An exposed β-strand poses a particular chemical problem: its backbone amides and carbonyls can already hydrogen-bond to water, so a binder has to replace those bonds while also fitting the surrounding side chains. Here such a strand, flanked by hydrophobic residues and arginines, belonged to a NifU N-terminal domain-containing protein of the NIF iron-sulfur cluster assembly system, from bacteria of the candidate phyla.

The target sequence was: MNYSETLIDHFRNPRNAGIMRDPDGIGEETFDGCGDLARFYLKVVDGRVADVRFQTYGCGPTIAASSAGTELATGRSVSDLLTLSERDVAAAVDGLPAERLHAAQVVAGAIRAAARDYVARRTGARGTEAKQHV

The starting design was a 69-residue minibinder: MLTVTLESANENRYVFLVKFGDYIFLVWAVLEDEDEVSLNYAGEGKGGLKVFMKIKEELKKKILEIINQ

Predicted starting complex, target first:
């Protein structure tokens, strides 16, 4: 099985790995089949993502997809992230083999969840308790 | 038996190869504070993930010891 050079680079040098202590939005997604979990933290300034961090527990391609996902999210409006697709994530690593498409699905889902959490915090005028790390 | 081997280090980021019993997996550790690391995990199958989740706190402590040598 051959992965793109882009994917391999993201796996070997993950961008923006880590936590964020006071995020404006936090989201996570699990993939039912393998149990892969991705968690994304967003810092938002003027409706745009200023900083992104992630924690992922999964396979190598899911780490790579998470890394690429942080670059996709940075600088984008939160409204655009609400519709970020798994196809967008897969393209960011120059494609994924069929048996690893779950990596893009779980990462896109986690980013969308983080964007939804940001919106919920602002429109609800309430503090949403951030999920604890696992 | 838990074995934790440092594979690379760059600033506050570390990569470890972890062996526990028959399980082998990779862990990326980010030193967030003097006393805190956050982890990312890559392995195969649900068994390795379940093992990682069970030993995660012990693993963080061992990693901090290695980093602080």
């Amino acid at each position: 099985m051959n992965y793109s050079e882009t994917l391999i680079d993201h796996f070997r040098n993950p961008r923006n790995a880590g936590i964020m202590r006071d995020p404006d939005g936090i989201g996570e997604e699990t993939f039912d089949g393998c149990g892969d979990l991705a968690r994304f933290y967003l810092k938002v300034v003027d409706g745009r993502v200023a900083d992104v961090r992630f924690q992922t527990y999964g396979c190598g391609p899911t780490i790579a997809a998470s890394s690429a996902g942080t670059e996709l999210a940075t600088g984008r409006s939160v409204s655009d992230l609400l519709t970020l697709s798994e196809r967008d994530v897969a393209a960011a690593v120059d494609g994924l083999p069929a048996e690893r498409l779950h990596a893009a699905q779980v990462v896109a889902g986690a980013i969308r969840a983080a964007a939804r959490d940001y919106v919920a915090r602002r429109t609800g005028a309430r503090g949403t308790e951030a999920k604890q790390h696992v | 038996m838990l074995t934790v081997t440092l594979e690379s280090a760059n600033e506050n980021r570390y990569v470890f190869l972890v062996k526990f019993g028959d399980y082998i997996f990779l862990v990326w550790a980010v030193l967030e504070d003097e006393d805190e690391v956050s982890l990312n995990y890559a392995g195969e199958g649900k068994g390795g993930l379940k093992v990682f989740m069970k030993i995660k706190e012990e693993l963080k402590k061992k990693i901090l010891e290695i980093i602080n040598q």

All structures and outcomes described here were computed, and none was checked by experiment.

In the starting model, the binder's fourth strand ran along target residues Gln55 to Gly58. Its third strand covered the target's Phe11, Pro14, Ala17 and Ile19, and its helix lay against the target's Tyr57. Each variant carried mutations in the binder and was compared with the baseline, meaning the best design up to that point.

The first variant had leucine in place of Tyr41, arginine in place of Phe52 and glutamine in place of Lys56. Predicted binding was weaker. Leu41, on the fourth strand, kept the backbone hydrogen bonds to the target's Thr56 and Gly58 but no longer packed against Gly58. In the helix, Arg52 still met target Tyr57 and position 56 remained marginal, while the binder's Met53 and Lys46 lost their contacts. Removing aromatic rings may have loosened the fit around Tyr57, though no single mutation could be blamed.

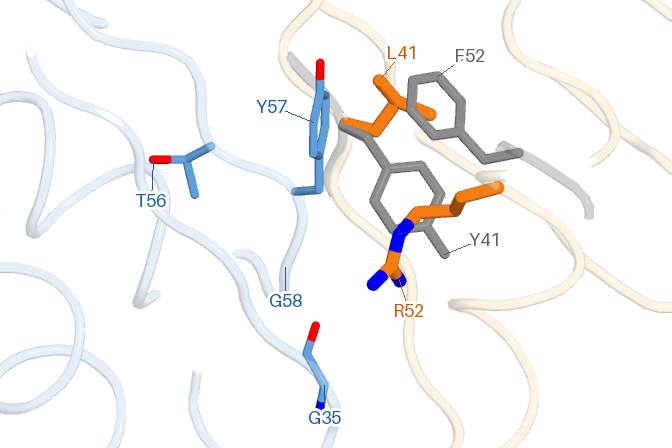
Leucine in place of Tyr41 and arginine in place of Phe52 near target Thr56, Tyr57 and Gly58, with old side chains gray, new ones orange and target residues blue. In every panel, a dashed line is a polar contact in that particular model; only those that persist from model to model count as bonds in the text.

Phenylalanine in place of Tyr41, isoleucine in place of Ala42 and methionine in place of Lys46 made predicted binding far weaker. No reliable complex was obtained. Tyr41 had paired with the target strand, and Lys46 had reached target Gly33 and Cys34. Ala42 had sat just within reach of target Phe11, Gly58 to Gly60 and Ile63, where a branched side chain may have lacked room.

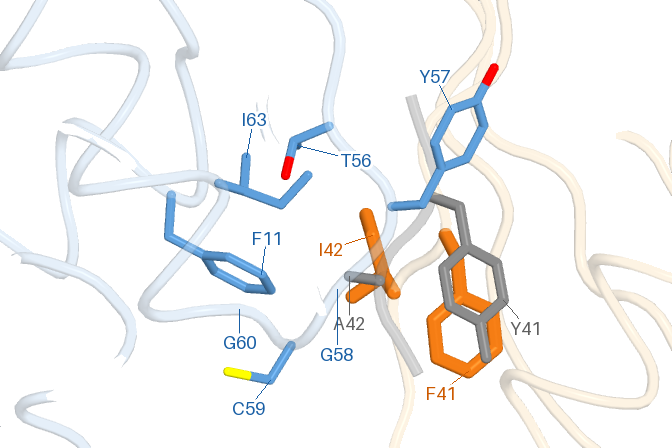
Phenylalanine in place of Tyr41 and isoleucine in place of Ala42, with target Phe11, Thr56 to Gly60 and Ile63.

With serine in place of Asn40 alone, predicted binding was weaker. Asparagine had hydrogen-bonded to the backbone of target Thr56 and rested against Phe54, Gln55 and Ile63. Serine kept the bond but packed only against Thr56, suggesting that it was too short to fill the site. Elsewhere, the binder's Ala42 and Leu49 gained contacts and Lys46 lost its own.

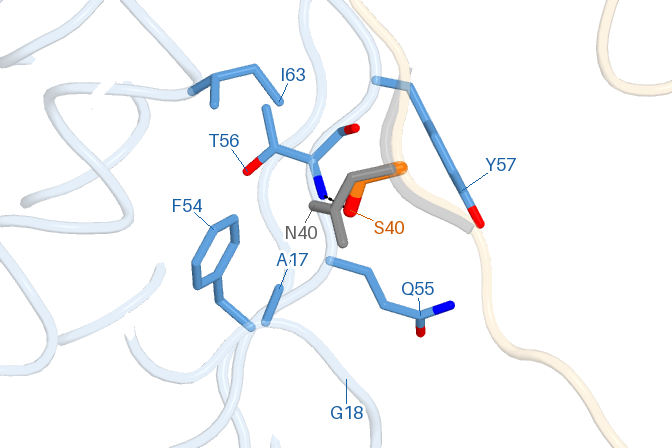
Serine in place of Asn40, among target Phe54, Gln55, Thr56 and Ile63.

Serine in place of Glu36, methionine in place of Lys46 and leucine in place of Lys56 also weakened predicted binding. Ser36 gave up a salt bridge to target Arg21. Met46, in a loop, stayed against target Cys34 but could not donate lysine's hydrogen bond to Gly33, and Leu56 made no lasting contact. The lost polar interactions were a plausible cause.

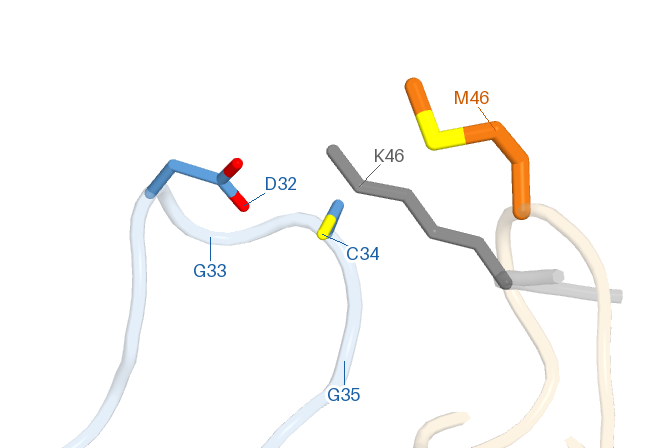
Methionine in place of Lys46, beside target Gly33 and Cys34.

For alanine in place of Ser38, predicted binding was far weaker. This fourth-strand position traded its contact with target Ile19 for one with Gly18, while the binder's Leu49 settled against target Tyr57. Only a hydroxyl group had been removed, and these modest shifts did not explain so large an effect.

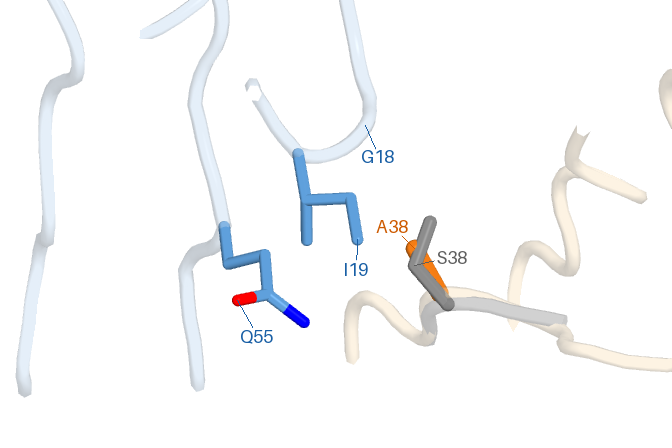
Alanine in place of Ser38, with target Gly18, Ile19 and Gln55.

Arginine in place of Leu49 gave stronger predicted binding. From the helix, leucine had only grazed the target's Cys34, Gly35 and Tyr57. Arginine lay against target Leu37 and Tyr57 and hydrogen-bonded to the Gly35 backbone. Its long aliphatic stem and polar tip probably suited this mixed surface, even though the binder's Lys46 and Phe52 lost contacts. This variant replaced the starting design as the baseline.

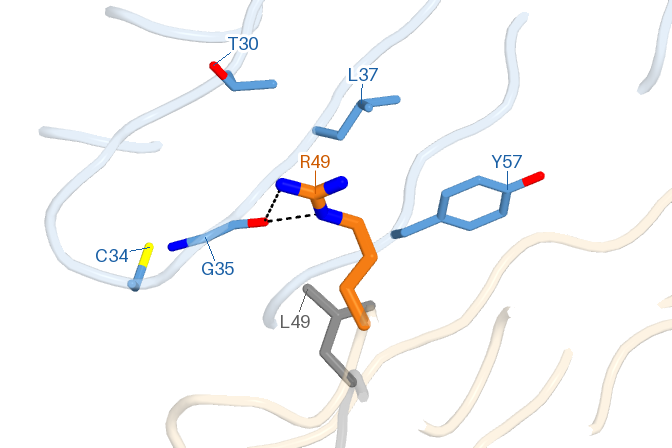
Arginine in place of Leu49, with target Gly35, Leu37 and Tyr57.

The next variant combined aspartate in place of Glu32, lysine in place of Ala42 and tyrosine in place of Lys56. Predicted binding was much weaker, and the binder could not be placed with confidence. Glu32, on the third strand, had hydrogen-bonded to the backbone of target Ile19, whereas Lys56 had been peripheral. Aspartate may have fallen short of that bond, or lysine may have forced bulk and charge into the space around position 42.

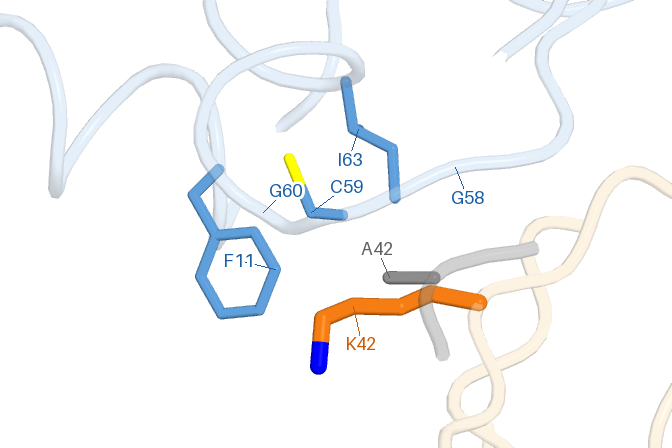
Lysine in place of Ala42, with target Phe11, Gly58 to Gly60 and Ile63.

Serine in place of Asn40, now alongside Arg49, again left predicted binding weaker. In this baseline asparagine bonded to the backbones of both Phe54 and Thr56 of the target. Serine retained the Thr56 bond but lost the Phe54 bond and the wider packing, which pointed to an advantage for the longer amide.

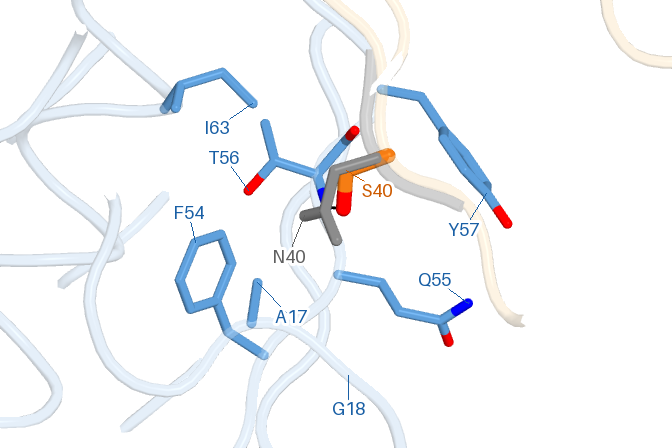
Serine in place of Asn40, beside target Phe54 to Tyr57 and Ile63.

Tyrosine in place of Asp33, histidine in place of Ala42 and phenylalanine in place of Arg49 weakened predicted binding greatly. With no dependable model of the complex, only the old contacts offered clues. Tyrosine could not reproduce the salt bridge to target Arg21, nor phenylalanine the hydrogen bond to target Gly35, and position 42 had again been enlarged.

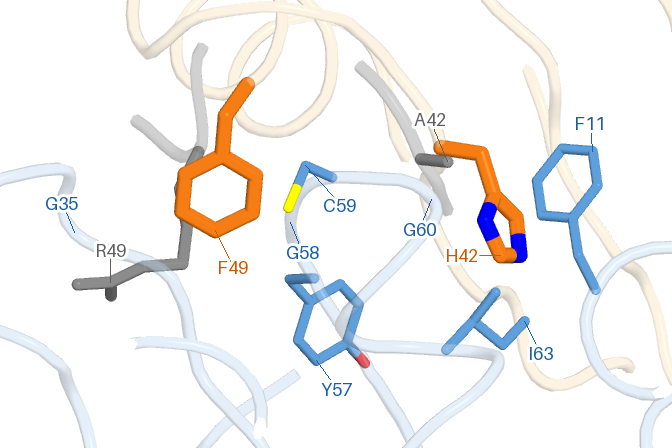
Histidine in place of Ala42 and phenylalanine in place of Arg49, with target Phe11, Gly35, Tyr57 and Ile63.

Leucine in place of Glu32 was enough on its own to make predicted binding far weaker, leaving the binder's placement uncertain. Glutamate had both packed against target Ile19 and accepted a hydrogen bond from its backbone. Leucine offered hydrophobic surface but no acceptor, so the carboxylate appeared to be what mattered.

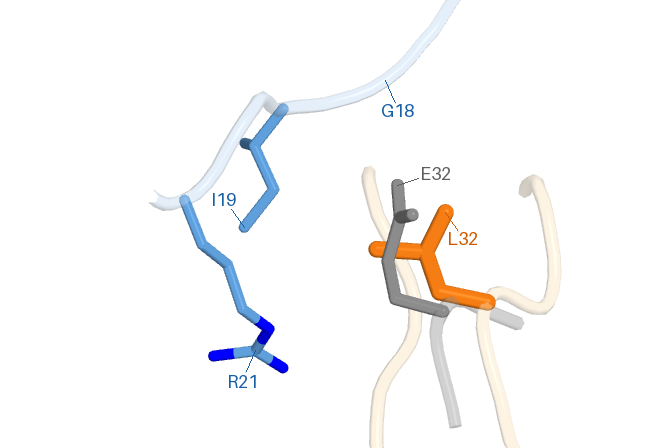
Leucine in place of Glu32, near target Gly18, Ile19 and Arg21.

With methionine in place of Val30, leucine in place of Tyr41 and glutamine in place of Gly43, predicted binding was much weaker. Met30 kept its contact with target Ala17 and added Gly18, positions 41 and 43 kept their strand pairing, and other contacts appeared elsewhere. The visible loss was packing between position 41 and target Gly58, which hardly accounted for the size of the change.

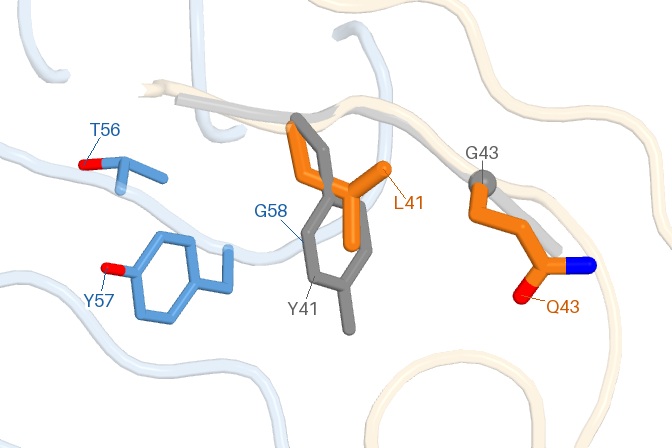
Leucine in place of Tyr41 and glutamine in place of Gly43, along target Thr56 to Gly58.

Valine in place of Glu32, glutamine in place of Tyr41 and methionine in place of Gly43 likewise gave far weaker predicted binding. No trustworthy arrangement of the chains emerged. The carboxylate that had bonded to target Ile19 was gone, as was the ring against target Tyr57. Given the result with Leu32, the first loss might have sufficed, so little could be inferred about Met43.

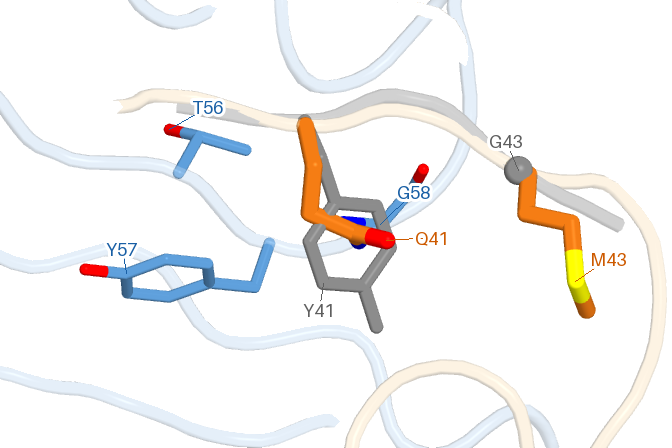
Glutamine in place of Tyr41 and methionine in place of Gly43, along target Thr56 to Gly58.

Another variant had lysine in place of Arg13, tyrosine in place of Trp28 and phenylalanine in place of Gly43. Predicted binding was stronger. On the third strand, Tyr28 preserved tryptophan's packing against target Pro14 and Ile63, and exchanged packing against Phe11 for a hydrogen bond to its backbone. Lys13 brushed target Pro14, where arginine had made no stable contact. Phe43 kept the backbone bond to target Gly58, although the binder's Tyr41 stopped packing there. The new hydroxyl was a plausible source of the gain, but it was never isolated, and all three mutations entered the baseline.

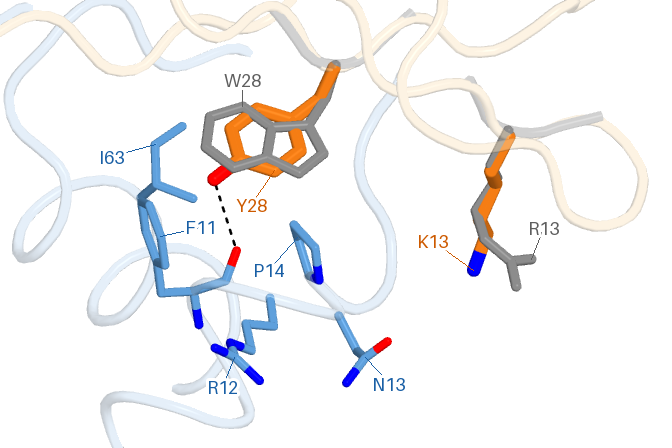
Tyrosine in place of Trp28 and lysine in place of Arg13, with target Phe11, Pro14 and Ile63.

Phenylalanine in place of Tyr28, isoleucine in place of Ser38 and isoleucine in place of Arg49 made predicted binding far weaker. The binder shifted on the target. Ile38 still met target Ile19, and Ile49 lay against target Gly35, Tyr57 and Gly58, but Phe28 had no persistent partner. Despite some new contacts, the third strand lost its packing against target Phe11 and Ala17 and its hydrogen bond to Ile19. The replaced polar groups may have helped set the binder's alignment.

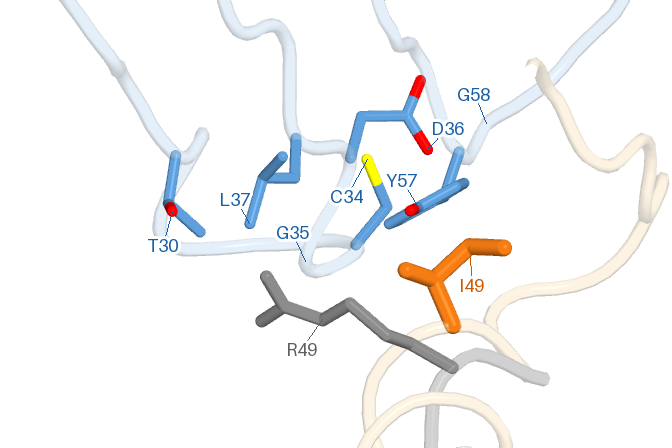
Isoleucine in place of Arg49, with target Gly35, Leu37, Tyr57 and Gly58.

Isoleucine in place of Leu26, serine in place of Asp33 and serine in place of Asn40 left predicted binding about the same, and the baseline was kept. Ile26 covered target Phe11 as leucine had. Ser33 lost the salt bridge to target Arg21, and Ser40 again contacted only target Thr56, while the binder's Val30 gained target Gly18. The contacts did not show why Ser40, unfavorable alone, was tolerated here.

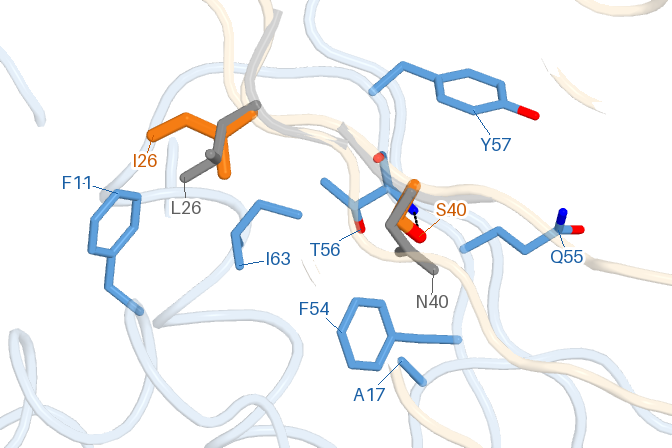
Serine in place of Asn40 and isoleucine in place of Leu26, with target Phe11, Phe54, Thr56 and Ile63.

With phenylalanine in place of Glu32, histidine in place of Leu39 and tryptophan in place of Phe43, predicted binding was far weaker, and the complex could not be modelled reliably. Positions 39 and 43 had bonded through their backbones to target Gln55 and Gly58. Glu32 by now formed a salt bridge with target Arg53 as well as its bond to Ile19, making its removal the likeliest cause.

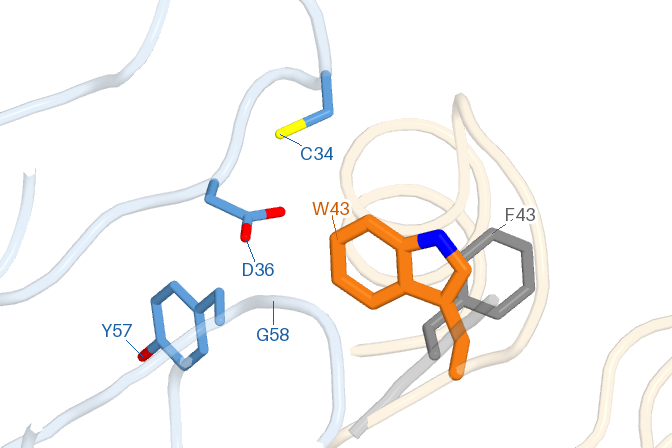
Tryptophan in place of Phe43, near target Cys34, Asp36, Tyr57 and Gly58.

Valine in place of Ile24 left predicted binding essentially unchanged. Neither side chain at this third-strand position engaged the target consistently, which probably explained the indifference. The mutation was not carried forward.

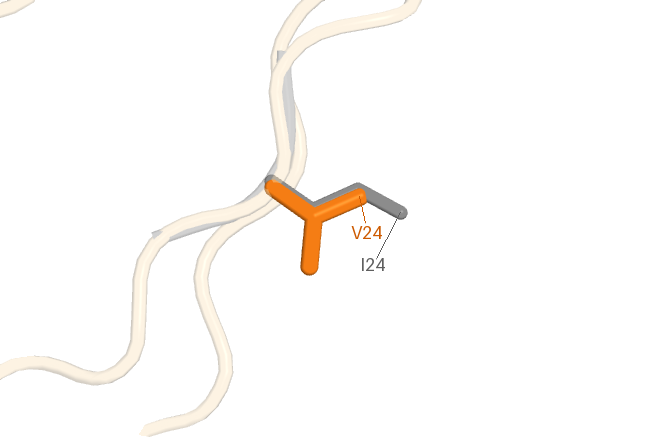
Valine in place of Ile24, with no target residue close enough to be drawn.

The best design overall carried lysine in place of Arg13, tyrosine in place of Trp28, phenylalanine in place of Gly43 and arginine in place of Leu49. Its predicted binding was far stronger than that of the starting design, and its interface was modelled with confidence.

Its sequence was: MLTVTLESANENKYVFLVKFGDYIFLVYAVLEDEDEVSLNYAFEGKGGRKVFMKIKEELKKKILEIINQ

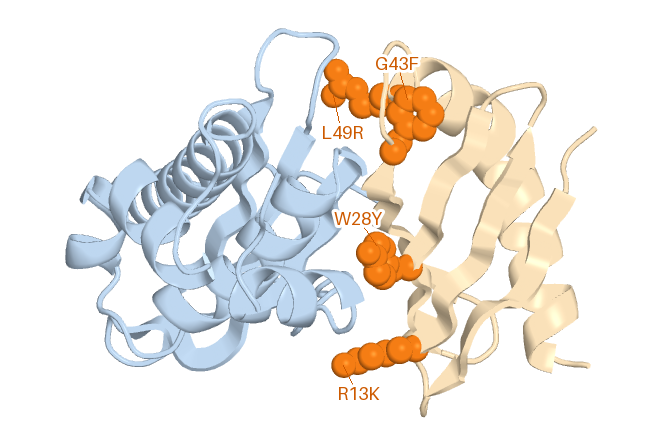
The whole final complex, with the target pale blue, the binder pale orange and the side chains that differ from the start as orange spheres.

For this target, the predictions favored a binder strand whose backbone at positions 39, 41 and 43 bonded to target Gln55, Thr56 and Gly58, supported by side chains that could both pack and hydrogen-bond. Single mutations gave the clearest case for glutamate at 32 and serine at 38 beside target Ile19, and for arginine at 49 against target Leu37 and Tyr57, although its bond to Gly35 was absent from the final model. Asparagine at 40 was preferred to serine except in one combination, which came out even.

Less directly, the predictions favored tyrosine at binder positions 28 and 41, an aliphatic residue at 26 against target Phe11, and a small residue at 42. Acidic side chains faced target Arg21 and Arg100, though Asp33 was dispensable in one variant, and position 43 had room for phenylalanine. The changes to avoid were replacing Glu32 or Ser38 and, judging only from combined mutations, replacing Tyr41 or enlarging Ala42: every variant that did so had weaker predicted binding.